# Designing a minibinder against an actinomycete NAD(P)H-binding protein

The target is an NAD(P)H-binding protein from Actinomycetes, possibly a single domain of it.

Target sequence: MRVFLAGATGAIGRRLVPLLTANGHEVIGTTRSPDKGESLRRLGAEPVVMDGLDRGAVLQAVTGAEPDIVIQQQTALSGKLNMRRFDQSFAVTNELRIRGTQYLLEAAIAAGASRLLAQSYTGRPMVWF

Starting binder: MKVTDIEVLRVKRDGNAIDVEIKTKKREFDFIFNDREELYQHKDMLFDHFGIEYDEVIKLFDN

Backbone model:
Amino acid sequence: MRVFLAGATGAIGRRLVPLLTANGHEVIGTTRSPDKGESLRRLGAEPVVMDGLDRGAVLQAVTGAEPDIVIQQQTALSGKLNMRRFDQSFAVTNELRIRGTQYLLEAAIAAGASRLLAQSYTGRPMVWF
Amino acid sequence: MKVTDIEVLRVKRDGNAIDVEIKTKKREFDFIFNDREELYQHKDMLFDHFGIEYDEVIKLFDN
């Protein structure tokens, strides 16, 4: 199946890419960082650079991928944190979880994807595929 | 956009986590929230796109 994995370079996304490809899926993986395209290809994913808080970019990326499955794993917690910016770092990650999920849902419906998976709980086995 | 042909709404408990499964004939939507606060943060999305209210999910979760 064709899988659109939003946040493919994140902690969970990096682990999901090889599992998905090992099960015979084609993976289109997103990152916010243009310089991470090579690392996604090494994991076995086709890279797409996407800002998950840009509604139009999300719609365009998802519909262009023509996915069967859309997966939300976006986060912004990859940067350095300090005490004064702690609220801002969590606020951006929270925006990606809330608004980013909404934009992916809208895009998945518009693209005709058969399944959307949005997970923030990491203790559950990845048996959806 | 709205999803109006829902055939299955299932809510499962996994510790404090809330697993919301929504199925139509053609599509499946799976949301896993860490807790009730995270579910509440997505209540507008669930209502706007599926017509599902927060209290409805909590009622299923508590049973």

All structures and binding effects here come from computed models of the interface, not from measurements.

## Design 1: Q41D

Q41D, in the binder's first helix, has a neutral influence on predicted binding. The glutamine hydrogen-bonds to target R97 and rests against I98; aspartate keeps the I98 contact and makes a salt bridge to R97. One polar link seems about as useful as the other, and the starting sequence remains the working design.

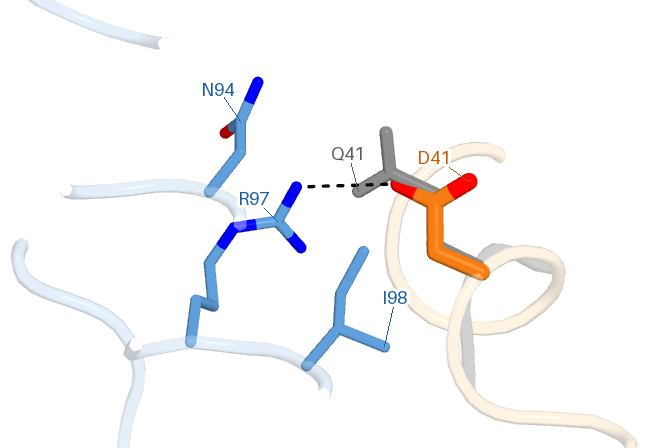
Q41D beside target N94, R97 and I98, with the old side chain gray, the new one orange and target residues blue. Only one of the repeated predictions is pictured each time, with dashes for its possible hydrogen bonds; a bond that most other predictions lack is treated as absent in the text.

## Design 2: A17S+K26A+H49L

With A17S+K26A+H49L, modelled binding drops. Binder positions 17 and 26 at most graze the target, and leucine at 49 meets target L105 and E106 as histidine did. Elsewhere, binder R27 gains a hydrogen bond, but V3, F29 and F31 lose contact with target I109, L116 and T101, respectively. That looser packing may be the cost, though no single change can be blamed.

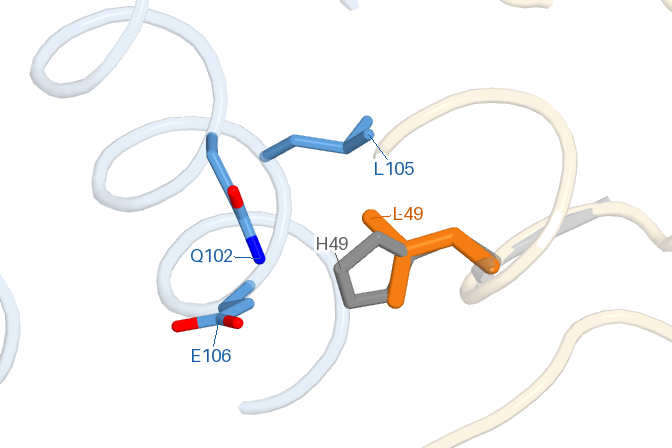
H49L beside target Q102, L105 and E106.

## Design 3: F31E+I32L+F50L

Versus the working design, F31E+I32L+F50L is predicted to be a far weaker binder, and the model cannot place it reliably. In the working design, the binder's third strand pairs with a target strand, setting binder F31 against target T101, L116 and A118. A carboxylate in that largely nonpolar site is a plausible culprit, but the two accompanying changes also alter interface residues.

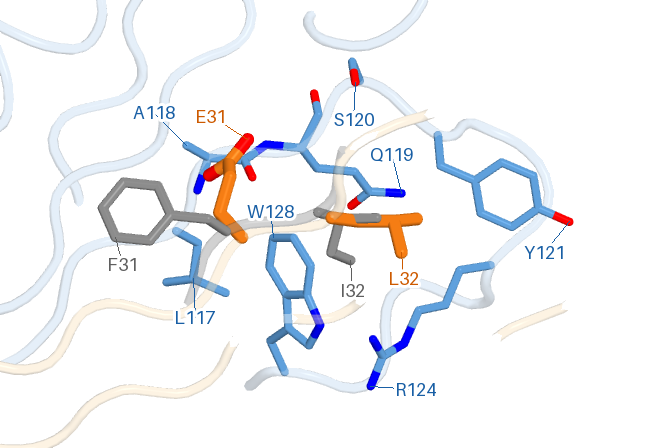
F31E and I32L laid onto the earlier pose, near target L117 through Y121, R124 and W128.

## Design 4: E38P

E38P leaves predicted binding about where it was. Glutamate offers a salt bridge to target R97 and a hydrogen bond to S120, whereas proline sits against target S120 and T122. Binder F33 and N34 pick up contacts with the same target loop, while binder D19 loses its salt bridge to target R124. Gains and losses appear to cancel, and E38 stays.

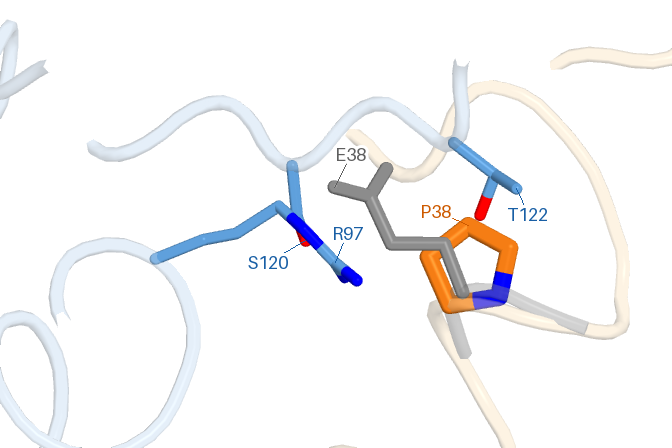
E38P with target R97, S120 and T122.

## Design 5: H49R

Binding falls in the model with H49R. Arginine still lies against target L105 and E106 and adds a salt bridge to E106, but binder M45 loses contact with target T101. A surface ion pair competes with water, and it may be poor compensation for giving up a compact ring.

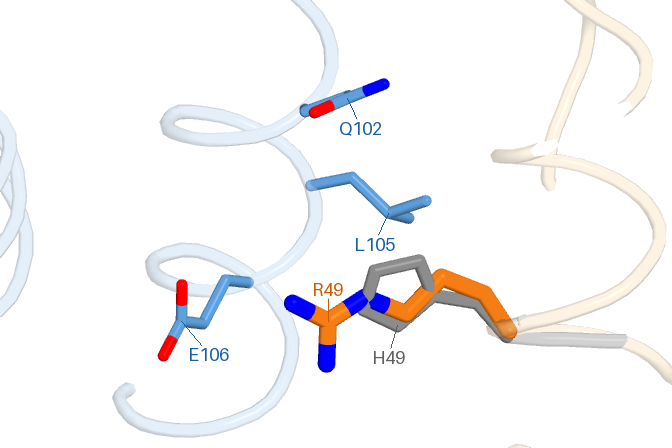
H49R facing target Q102, L105 and E106.

## Design 6: D14E

The D14E variant is expected to bind about as well as the working design. Either acid, on the binder's first strand, only brushes target R124, so the extra methylene has little to act on. The change is not kept.

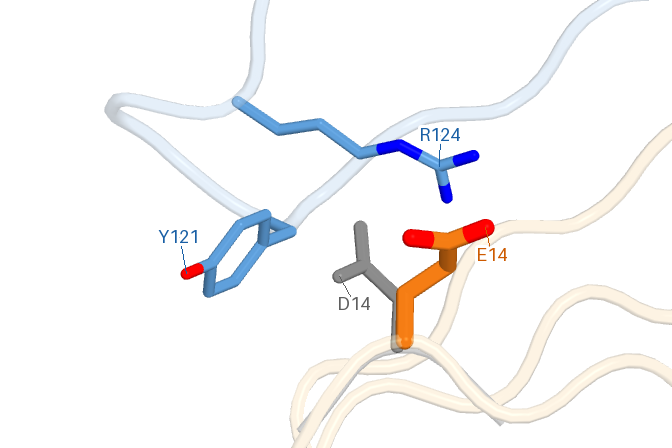
D14E near target Y121 and R124.

## Design 7: H49Y

H49Y favors predicted binding. Tyrosine preserves histidine's contacts with target L105 and E106 and also reaches Q102, one turn along the target helix. The larger aromatic ring probably covers this surface more fully. This becomes the working design.

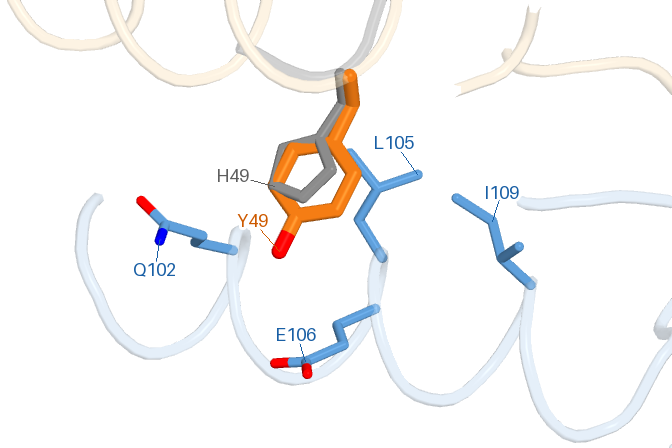
H49Y alongside target Q102, L105, E106 and I109.

## Design 8: N34A+E37R+Q41D

With N34A+E37R+Q41D, computed binding holds steady. Binder position 34 exchanges a hydrogen bond to target S120 for contact with Y121, position 37 has no lasting partner before or after, and D41 again pairs with target R97. These look like even trades, and none is carried forward.

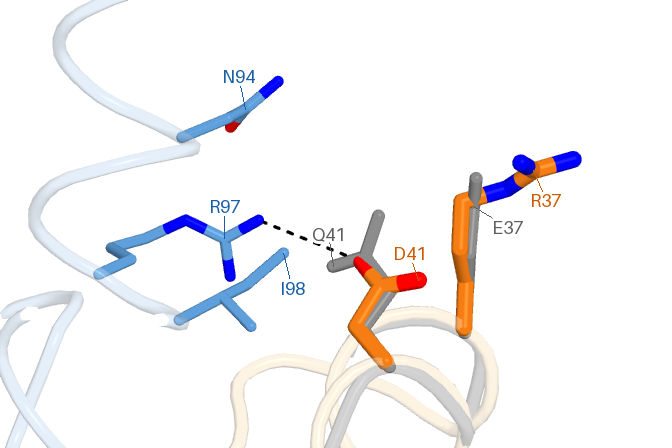
Q41D and E37R, with target N94, R97 and I98.

## Design 9: D30E+N34A+Y49K

Against the working design, D30E+N34A+Y49K is the weaker binder in the model. Binder E30 keeps the strand pairing but lacks aspartate's salt bridge to target R115, and A34 only skims the target loop. Lysine at 49 forms a salt bridge with target E106 while giving up Q102. That recalls H49R, although three changes share this result.

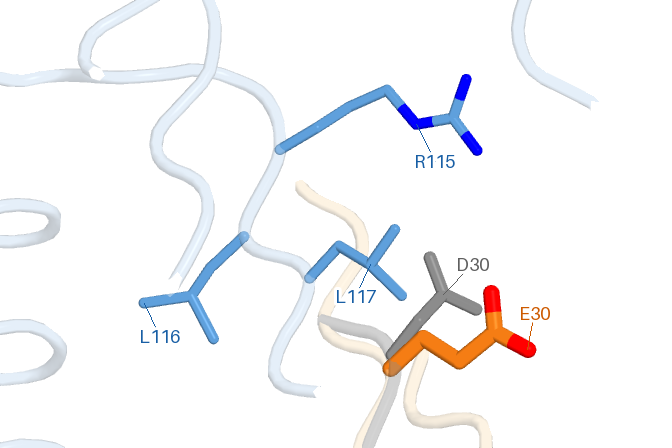
D30E opposite target R115, L116 and L117.

## Design 10: M1Q+D30E+E37R

Together, M1Q+D30E+E37R favor predicted binding, and the contacts do not explain why. Glutamine gives up most of methionine's contact with target I109 and A110, binder E30 loses the salt bridge to target R115, and binder R37 finds no steady partner. Binder F29 also comes away from target L116. None of the changes can be credited alone, and all three join Y49 in the working design.

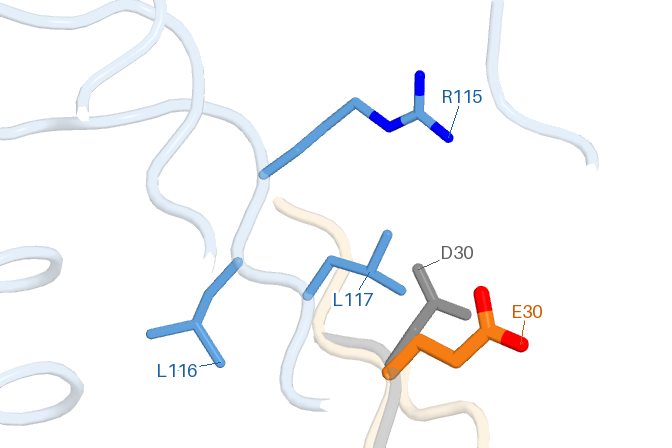
D30E and the target strand residues R115, L116 and L117.

## Design 11: E38D+Q41E+Y49N

Modelled binding declines with E38D+Q41E+Y49N. Binder D38 retains the links to target R97 and S120, and E41 adds another salt bridge to R97. The working design's Y49 spans target Q102, L105, E106 and I109, whereas asparagine reaches only L105 and I109. Reduced coverage of the helix is a likely cause, though it is not isolated here.

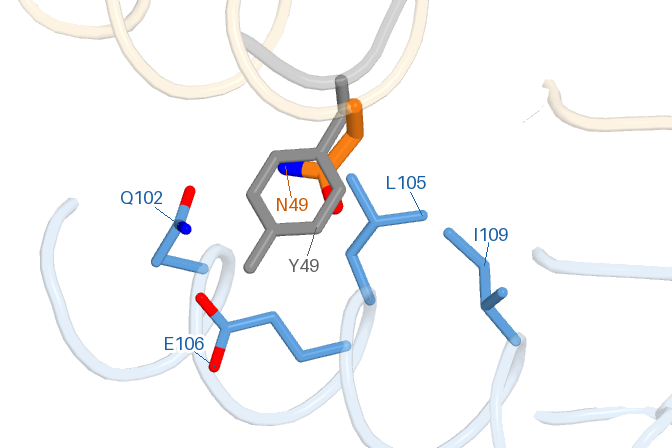
Y49N against target Q102, L105, E106 and I109.

## Design 12: E30D+F31M+E38K

The E30D+F31M+E38K variant is predicted to bind far more weakly than the working design. The binder shifts: its residue 30 pairs with target S114 and L116 instead of L116 and A118, and its E28 loses its strand pairing. Of phenylalanine's target partners, methionine keeps only L105, and lysine at 38 brings a positive charge close to target R97. Poorer packing and repulsion could both contribute to the slip.

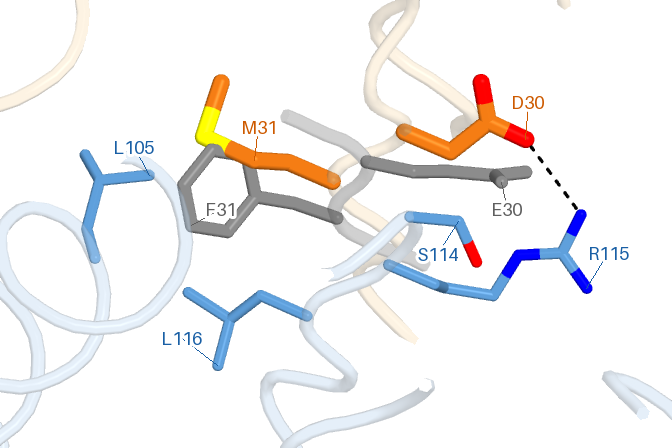
E30D and F31M near target L105, S114, R115 and L116, with the old binder laid onto the new pose.

## Design 13: M45N

M45N alone strongly disfavors predicted binding. Methionine extends from the binder helix across target T101, Q102 and L105, while the shorter, polar asparagine scarcely reaches I98 and Q102. Some contacts form elsewhere, but binder F31 loses target L105, and binder H42 loses its hydrogen bond to the backbone of target R97. Methionine appears to be a central part of the hydrophobic interface.

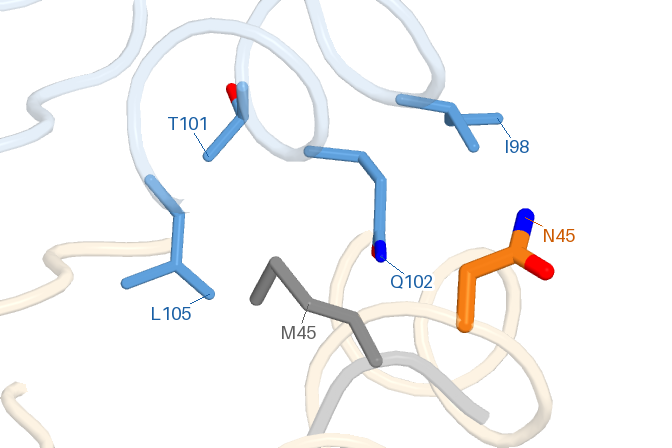
M45N among target I98, T101, Q102 and L105.

## Design 14: N34A+Q41D+N63Q

With N34A+Q41D+N63Q, binding stays about level in the model. Binder position 34 moves its contact from target S120 and T122 to Y121, D41 forms its salt bridge with target R97, and the binder's last residue remains unengaged. The working design is unchanged.

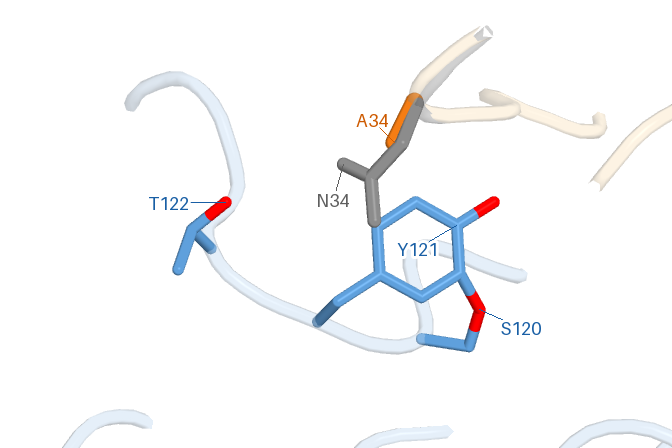
N34A beside target S120, Y121 and T122.

## Design 15: F29I+N34Q+Y49R

Compared with the working design, F29I+N34Q+Y49R is expected to be a much weaker binder. Isoleucine at 29 touches target L116 in place of L105 and I109, and arginine at 49 gains a salt bridge to target E106 but leaves Q102 and I109. Binder Q34 makes a backbone hydrogen bond to target S120, while binder F31 and M45 each lose some packing. Removing two rings from the target helix plausibly accounts for much of the loss.

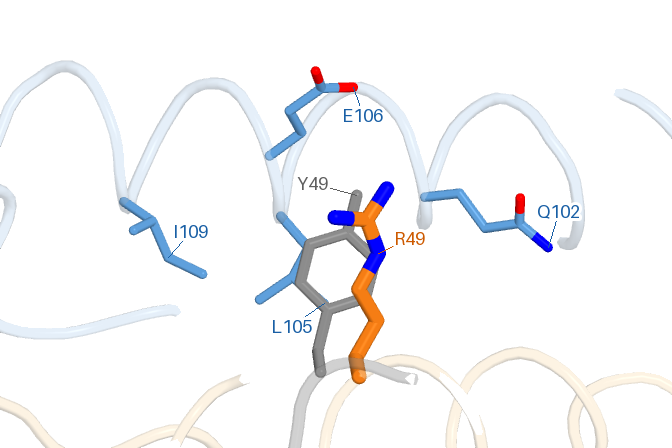
Y49R beside target Q102, L105, E106 and I109.

## Design 16: Q1F+E28D+F50N

Q1F+E28D+F50N works against predicted binding. The new phenylalanine settles on target L105, E106 and I109, but the shorter acid at 28 loses its salt bridge to target R115. Asparagine at 50 hydrogen-bonds to target Q102 and puts a polar group beside L105, which binder F31 no longer touches. Any benefit from the new ring seems outweighed, though the individual effects cannot be separated.

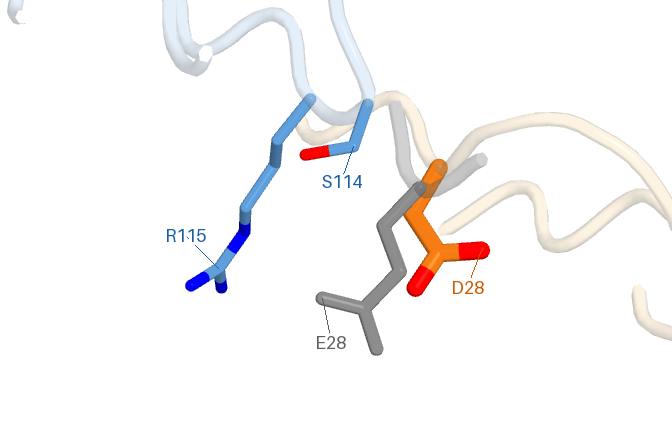
E28D with target S114 and R115.

## Design 17: L9F

Computed binding hardly moves with L9F. Neither side chain at this first-strand position engages the target steadily, and the loss of contact between binder V3 and target I109 has no evident cost. Leucine stays.

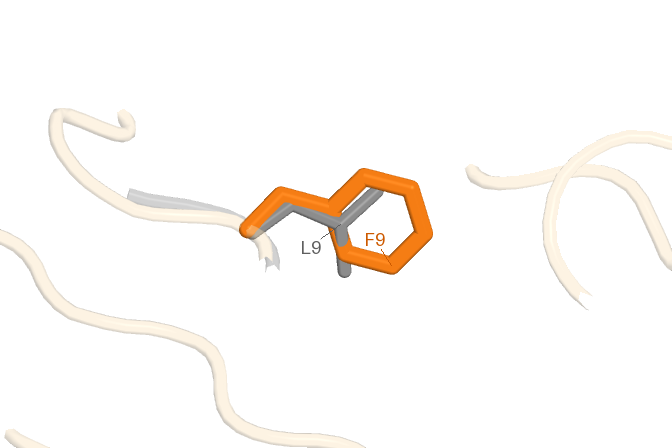
L9F, with no target residue close enough to draw.

## Design 18: I32L

The I32L variant is predicted to be about as good a binder as the working design, and is not adopted. Leucine still lies against target Q119 and R124 and keeps the backbone hydrogen bond to A118, though not the one to S120. This tolerance suggests that the large loss in design 3 owed more to F31E, F50L or both.

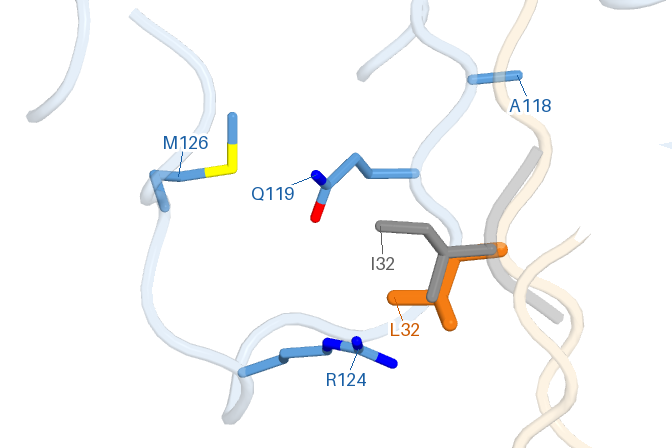
I32L near target A118, Q119, R124 and M126.

## Design 19: N34A

On its own, N34A is neutral for predicted binding. Alanine again contacts target Y121 where asparagine met S120 and T122, so this binder loop does not seem to depend on the amide. N34 is retained.

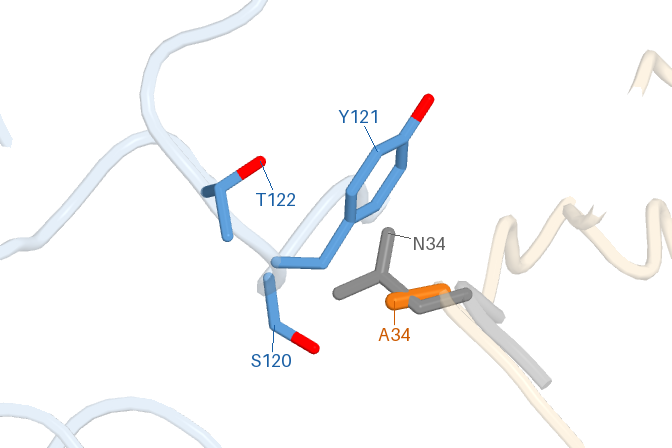
N34A and the target loop residues S120, Y121 and T122.

## What this target wants from a binder

The best design overall is design 10, which carries M1Q+D30E+E37R+H49Y. It is predicted to bind far better than the starting sequence, with a confidently modelled interface.

Final binder: QKVTDIEVLRVKRDGNAIDVEIKTKKREFEFIFNDRRELYQHKDMLFDYFGIEYDEVIKLFDN

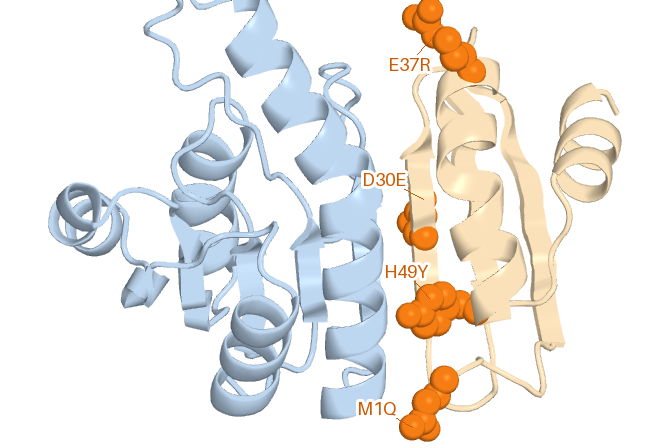
The final complex, with the target pale blue, the binder pale orange and side chains that differ from the start as orange spheres.

The predictions favor a binder strand, residues 28 to 32, whose backbone pairs with target S114, L116, A118 and S120. Beside it, they favor large nonpolar or aromatic side chains over the target helix around L105, supplied by binder F29, F31, M45, Y49 and F50. Single changes support a long hydrophobic residue at 45 and tyrosine at 49; the case for the phenylalanines rests on combined changes.

Around this core, binder D19, E28 and E38 pair with target R124, R115 and R97, respectively, although proline at 38 is tolerated and extra salt bridges bring no evident gain. Binder positions 9, 14, 32, 34 and 41 each accept the single change tried. The predictions argue against trading core packing for charged or small polar side chains, even when a salt bridge to target E106 results, and, more tentatively, against placing a positive charge next to target R97.